# Reworking a Nanobody Against UPF0102 Protein NDR86_10420

The target is UPF0102 protein NDR86_10420 from *Nocardia*, and the sequence shown may be one domain of it.

Target sequence: MADKLALGAFGERLAARHLRAAGMRIVDRNWRCRYGELDLIARDAAVTAFVEVKTRTGLSFGRPAEAVTRAKQQRIRRLALLWLAEHPGPRRRIRFDVVSVLVLPDRPAVVEHLEAVF

The binder is a nanobody, a single antibody domain that contacts its target mainly through three loops, CDR1 to CDR3.

Starting nanobody: QVQLQQSGGGLVQAGGSLRLSCAASGRTSEIGAMGWFRQAPGKEREFVGGINLRFSALTYADSVRGRFTISRDDAKATVYLQMNSLKPEDTAVYYCATAGSDADFDLPEGADIWGQGTQVTVSS

Computed backbone of the complex, before any changes:
């Protein structure tokens, strides 16, 4: 559905804003290769974070029940290795984060950042 | 094309309130987001807050959250910034701006059209 894709893209922009406000730099977004895609990749002096973004509306969700599946976690780890191979640089710790974005009509969006969740 | 006409602003004492308006004219149906940036002397233009019109989603800079409120009047293609509990550090030229619905509107580079700017001065 075009609206679902547009909502997801909007949520990713809100997540990127959150990460920038937290002092990170967005070094890549929507990175794709033949094996899959990564939502956001952010850095500070210590960390490269691979960030999965989950966007929902208040009308669509009563509870956060959408953990990243084990299969998705393994795919993200493999994609992270491929990304790192293409972007050599100083050593940083690798971290896998989730940013959950709740979009509410006529109210500030709610952004929850879960660091190092897998 | 789209033109933006700003109004409001001026001088107010700390703790006071002001309301800014930004009226769009022209091909306004193509506007995806509207909002405000501000620029204090010697500083970079910074995001204050905005609204994504497709999702009615509001975003505010942390420095103004809880004090500033954005609202809109779709019939007039106008967005308002209600500024309460003003502080001297809010002193700046305020610019309204538009963007497409898929832009990073919290960045000046994401904006398409800018208003002329309105001075807000908050005295202590």
């Amino acid at each position: 559905m075009a609206d679902k894709l547009a909502l997801g893209a909007f949520g990713e922009r809100l997540a990127a804003r959150h990460l920038r406000a937290a002092g990170m730099r967005i070094v890549d977004r929507n990175w794709r290769c033949r094996y899959g895609e990564l939502d956001l990749i952010a850095r500070d002096a210590a960390v490269t974070a691979f960030v999965e973004v989950k966007t929902r509306t208040g009308l669509s969700f009563g509870r956060p029940a959408e953990a990243v599946t084990r299969a998705k976690q393994q795919r993200i780890r493999r994609l992270a290795l491929l990304w790192l191979a293409e972007h050599p640089g100083p050593r940083r710790r690798i971290r896998f984060d989730v940013v959950s974005v709740l979009v509410l009509p006529d109210r500030p969006a709610v952004v929850e950042h879960l660091e190092a969740v897998f | 094309q789209v033109q933006l006409q700003q109004s409001g602003g001026g001088l107010v004492q700390a703790g006071g309130s002001l309301r800014l308006s930004c009226a769009a004219s022209g091909r306004t149906s193509e506007i995806g987001a509207m909002g405000w940036f501000r620029q204090a002397p010697g500083k970079e233009r910074e995001f204050v807050g905005g609204i994504n019109l497709r999702f009615s989603a509001l975003t505010y800079a942390d420095s103004v959250r809880g004090r500033f409120t954005i609202s809109r009047d779709d019939a007039k293609a106008t967005v308002y910034l209600q500024m309460n509990s003003l502080k001297p550090e809010d002193t700046a030229v305020y610019y309204c701006a538009t963007a497409g619905s898929d832009a990073d509107f919290d960045l000046p580079e994401g904006a398409d059209i800018w208003g002329q700017g309105t001075q807000v001065t908050v005295s202590s």

Residues are numbered sequentially along each chain, not by an antibody scheme. The effects described here, structures and outcomes alike, are what a prediction model expects; none was measured, and real binding may differ.

## The site and the starting interface

The modelled site centers on target helix residues, including the greasy A6, L7, F10 and L14 and the positively charged R13, R17 and R20. Beside them lie R29 and V103 on strands and a loop from L104 to A109. In the starting design, binder F55 in CDR2 sat against target A6, L7 and F10, while R54 formed a salt bridge with D3. Binder S56 and L58 paired backbone to backbone with the target loop. In CDR3, binder D104 and D106 formed salt bridges with target R29 and R20, and the backbones of S101, D102 and A103 hydrogen-bonded to R13. This design was the first baseline.

## L58R with L107V

The first mutant carried L58R in CDR2 and L107V in CDR3, and its computed binding went down sharply. In the baseline, L58 lay against target D106 and R107 and shared backbone hydrogen bonds with R107 and A109, while L107 rested on R20. The model could not place the mutant reliably, so its new contacts are unknown. Arginine may have suffered from bringing positive charge near target R107, but the pair cannot be separated. The baseline was kept.

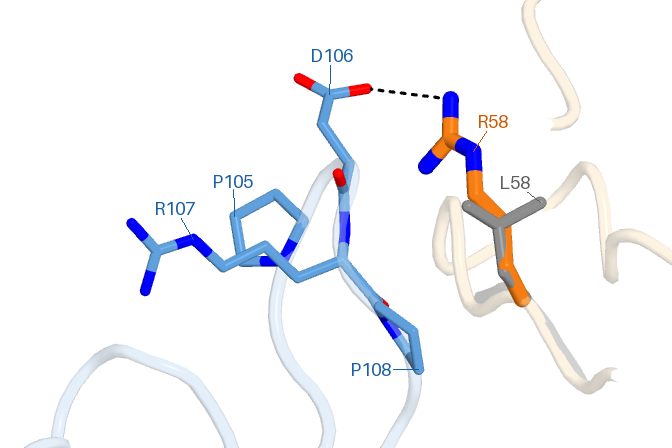
Close-up of L58R near target P105, D106, R107 and P108, with the old side chain gray, the new one orange and the target's residues blue. In every panel, a dashed line is a polar contact in that particular model; some don't hold up in repeat predictions, and the text doesn't count them.

## A103P

Substitution A103P, in CDR3, was expected to hurt binding badly. The backbone of A103 had hydrogen-bonded to target R13; no dependable pose was found for the mutant. Proline is rigid and lacks the backbone N–H of other residues, which probably disturbed the loop here. The baseline stood.

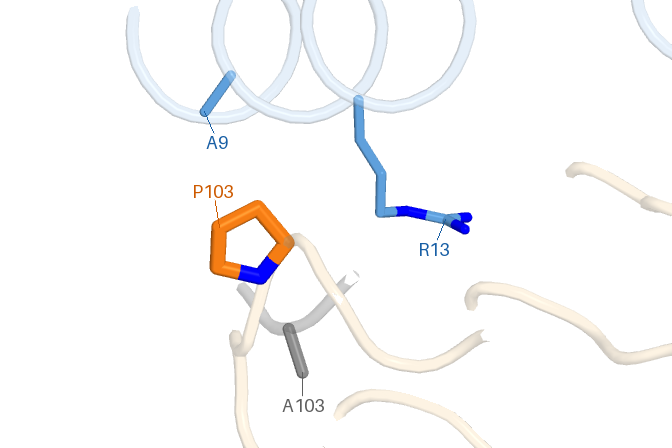
Close-up of A103P, with target A9 and R13.

## L58T

With L58T alone, the predicted effect was close to neutral. T58 kept its backbone pairing with target A109 but lost the pairing with R107 and the packing on D106 and R107. Nearby, S56 gained a hydrogen bond to target D106 while giving up its packing on P105, and T59 shifted from R17 to L14. These gains and losses may have roughly cancelled. The mutant was not carried forward.

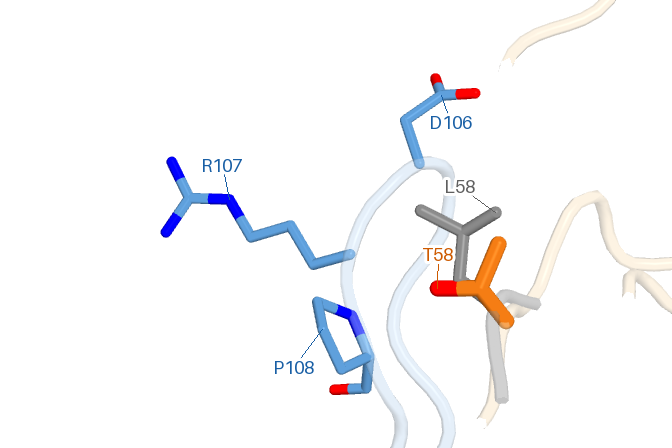
Close-up of L58T, with target D106, R107 and P108.

## F55Y with L58P

Combining F55Y and L58P, both in CDR2, left the mutant far behind in the prediction. F55 had filled the greasy patch of target A6, L7 and F10, and L58 had paired with the loop through its backbone. No firm pose emerged to show what replaced these contacts. Proline's missing N–H is a plausible problem at a position that pairs through its backbone, though the tyrosine's share is unknown. The baseline remained.

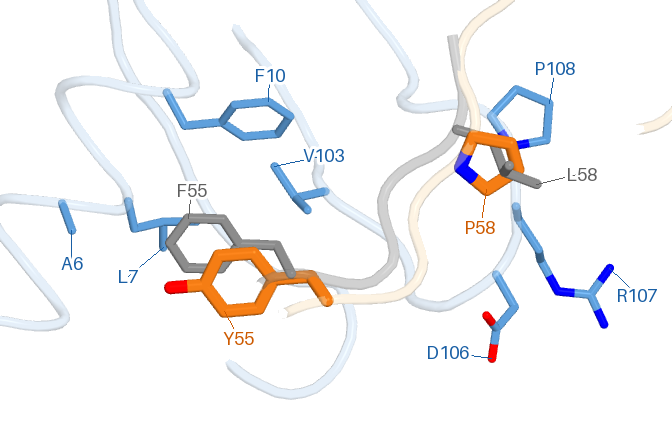
Close-up of F55Y and L58P, laid onto the earlier design's pose, with target A6, L7, F10, V103, D106, R107 and P108.

## S56G

For S56G, computed binding barely moved. The serine had touched target P105 and paired backbone to backbone with target D106; glycine kept the pairing and lost the touch. Elsewhere, binder R72 gained a salt bridge with target D106, and binder D106 gained one with target R17. The side chain at 56 seems dispensable, since the backbone did the lasting work. The baseline was unchanged.

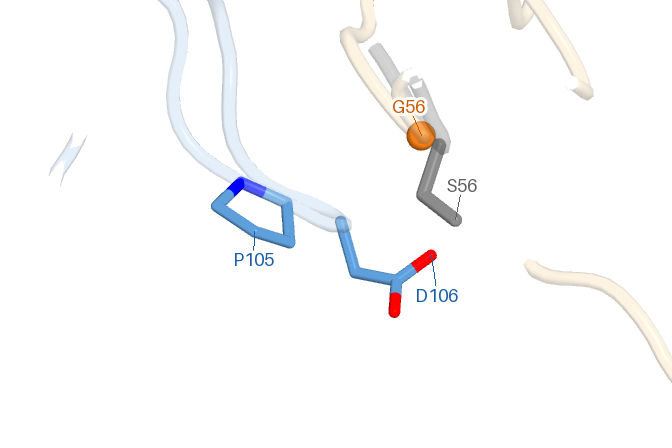
Close-up of S56G, with target P105 and D106.

## D104N with D106R

This mutant joined D104N and D106R in CDR3, and the predicted effect was strongly negative. The two aspartates had faced a cluster of target arginines, D104 bridging to R29 and D106 to R20. The mutant's pose was too uncertain to read. Removing one negative charge and reversing another beside so many positive ones likely cost attraction, though the two effects cannot be divided. The baseline held.

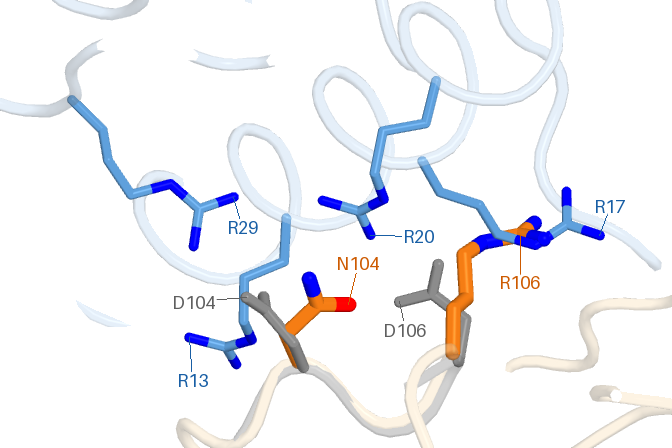
Close-up of D104N and D106R, laid onto the earlier design's pose, with target R13, R17, R20 and R29.

## F55P with L58I

F55P and L58I were made together, and the mutant came out far behind. F55 had again been the aromatic contact to target A6, L7 and F10, with L58 beside the loop. The prediction offered no settled arrangement for the pair. Proline has no aromatic ring to offer F10, a likely weakness, but isoleucine's part was not isolated. The baseline stayed in place.

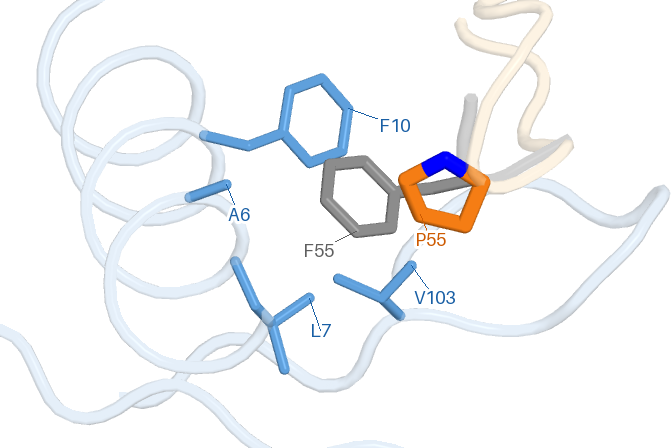
Close-up of F55P, laid onto the earlier design's pose, with target A6, L7, F10 and V103.

## S101I

Substitution S101I, in CDR3, made almost no difference to computed binding. Residue 101 hydrogen-bonded to target R13 through its backbone, and isoleucine preserved that bond. Binder D106 also gained a salt bridge with target R17, without a visible benefit overall. The side chain at 101 appears to matter little. The baseline was retained.

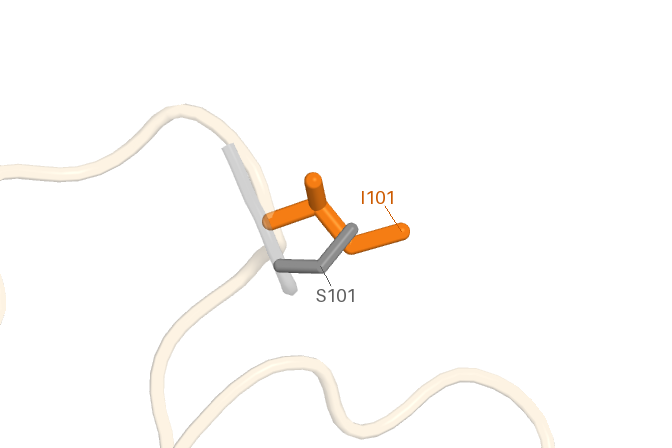
Close-up of S101I, where no target residue is close enough to be drawn.

## A33E

At position 33 in CDR1, A33E was expected to help, and the mutant became the new baseline. Alanine had made no steady contact with the target; glutamate came just within reach of target F10 and R13. T59 also moved from R17 to L14. Negative charge near R13 is a reasonable explanation for the gain, although the contact is slight and no salt bridge was modelled.

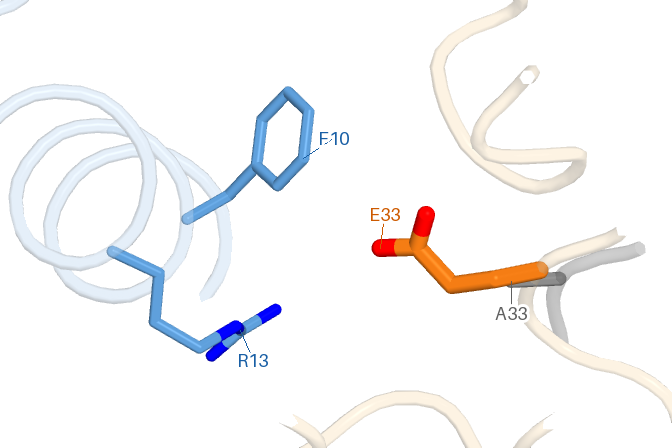
Close-up of A33E, with target F10 and R13.

## S56G with L58T

S56G and L58T, each tried singly on the starting design, were now combined on the A33E baseline. Computed binding went up, and this mutant became the baseline. G56 kept its backbone pairing with target D106. T58 kept both backbone pairings, with R107 and A109, and its side chain added a hydrogen bond to the backbone of R107. F55 also reached V103, and binder R72 bridged to target D106. Threonine's polar group suits this exposed loop backbone, but neither substitution had helped alone, so the gain belongs to the pair in this context.

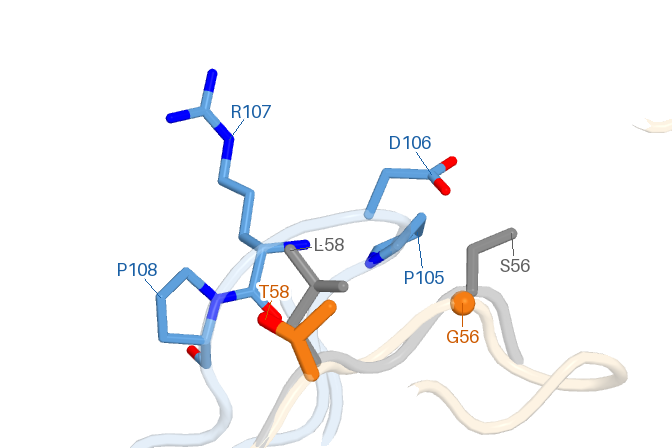
Close-up of L58T and S56G, with target P105, D106, R107 and P108.

## G100L with G110N

G100L and G110N, both in CDR3, left the prediction essentially level. Neither position had a steady contact with the target before or after. The backbone bond to target R13 passed from S101 to D102, and R54 packed against D3. With no direct contact from either new side chain, a flat result is unsurprising. The baseline did not change.

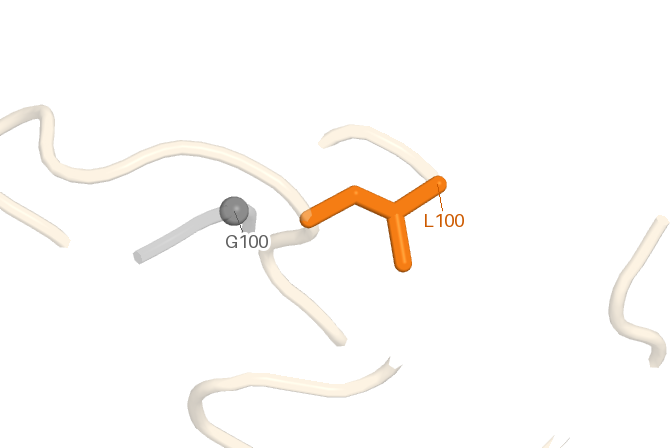
Close-up of G100L, where no target residue is close enough to be drawn.

## D102R with F105Y

The mutant with D102R and F105Y in CDR3 fell far behind in the prediction. D102 had only grazed target R13, and R102 did the same; F105 had grazed R17, whereas Y105 settled on F10. E33 also packed on F10, but F55 lost V103. Placing arginine's positive charge near R13 may have been unfavorable, yet the contacts alone do not account for so large a drop. The baseline was kept.

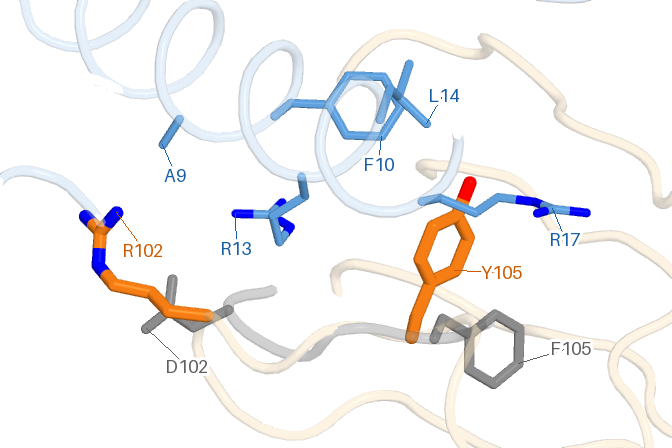
Close-up of F105Y and D102R, with target A9, F10, R13, L14 and R17.

## L53R with G110N

L53R in CDR2 was paired with G110N, and the mutant came out ahead, becoming the baseline. Neither residue touched the target steadily before or after, so the contacts do not explain the gain. Swapping a greasy side chain for a charged one where it is not buried against the target may have helped, but the two effects were never separated.

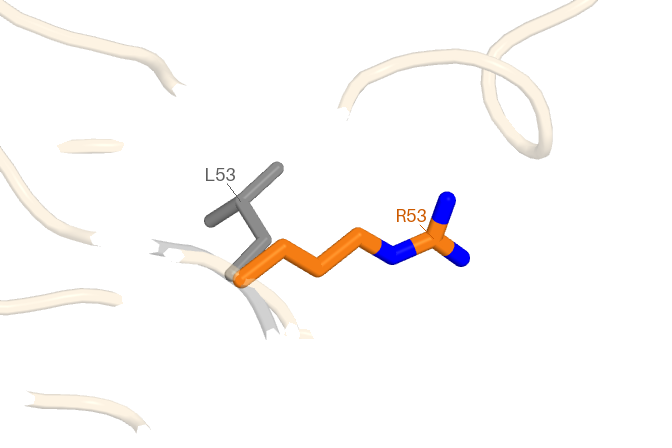
Close-up of L53R, where no target residue is close enough to be drawn.

## D104P

D104P was predicted to be heavily damaging. In this baseline, D104 packed on target R20 and formed salt bridges with R20 and R29. P104 rested on R13 instead, and both bridges vanished. An uncharged residue cannot replace that attraction, which probably explains much of the loss. The baseline stood.

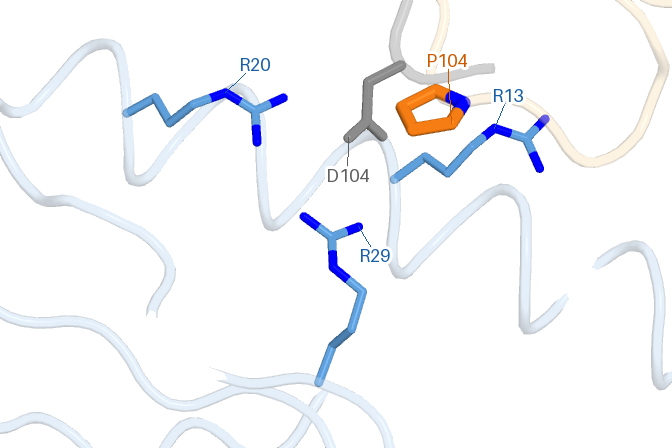
Close-up of D104P, with target R13, R20 and R29.

## D106Y

D106Y lowered computed binding, plainly but less drastically. D106 had packed on target R17 and bridged to R20. Tyrosine packed on both arginines, hydrogen-bonded to R20 and reached the backbones of R13 and R17. Even so, it ranked behind, which suggests that these added contacts did not repay the lost negative charge. The baseline remained.

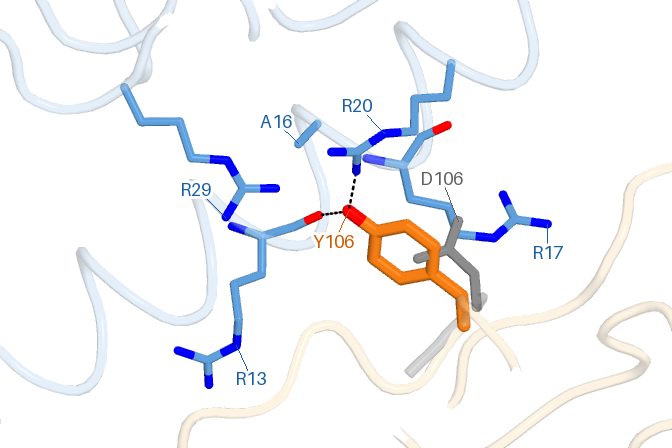
Close-up of D106Y, with target R13, A16, R17, R20 and R29.

## I51P with G56Y

I51P and G56Y, both in CDR2, together were expected to hurt binding severely. I51 had only brushed target D106, while G56 paired with it through the backbone. The mutant's placement could not be trusted. A rigid proline and a bulky tyrosine may both have upset the loop, but neither can be blamed alone. The baseline was unchanged.

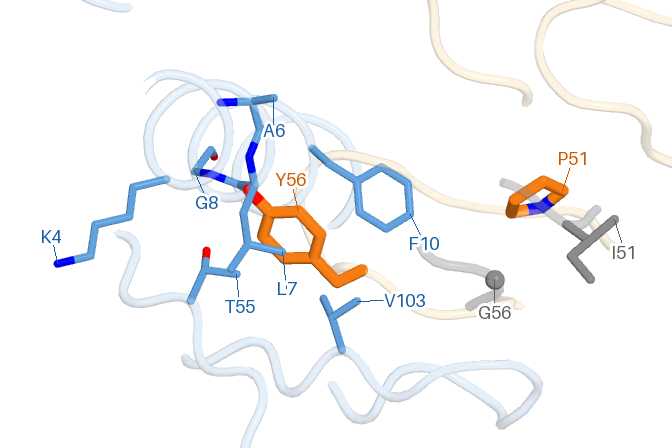
Close-up of G56Y and I51P, laid onto the earlier design's pose, with target K4, A6, L7, G8, F10, T55 and V103.

## The final design

The best design overall was the L53R and G110N mutant, which also carried A33E, S56G and L58T. It was predicted to be far better than the starting nanobody, with a confidently modelled interface.

Final nanobody: QVQLQQSGGGLVQAGGSLRLSCAASGRTSEIGEMGWFRQAPGKEREFVGGINRRFGATTYADSVRGRFTISRDDAKATVYLQMNSLKPEDTAVYYCATAGSDADFDLPENADIWGQGTQVTVSS

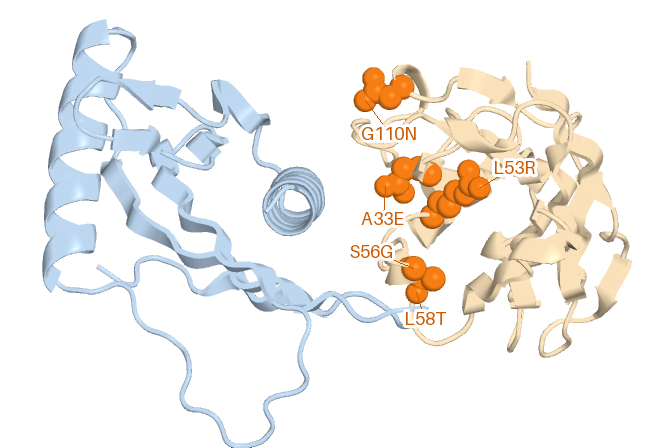
The whole final complex, with the target pale blue, the binder pale orange and the side chains that differ from the start shown as orange spheres.

## What this target wants from a binder

The predictions favor negative charge in CDR3 facing the target's arginines. Binder D104 and D106 carry that role: proline at 104 and tyrosine at 106 each lost ground alone, and the asparagine and arginine pair fared badly too. Glutamate at 33 adds a milder negative presence near R13.

In CDR2, an aromatic side chain at 55 fits the greasy patch of A6, L7, F10 and V103. Keeping phenylalanine is the cautious choice, since its replacements were tested only alongside changes at 58. Positions 56 and 58 meet the target loop through their backbones. A small residue at 56 and threonine at 58 worked well together, while arginine, proline and isoleucine at 58 appeared only in failing pairs.

Proline is best avoided at 103 and 104, where it failed alone, and is suspect at 51, 55 and 58. The side chain at 101 looks tolerant, as its backbone makes the contact. Arginine at 53 with asparagine at 110 is worth keeping as a pair, though the reason for its benefit remains open.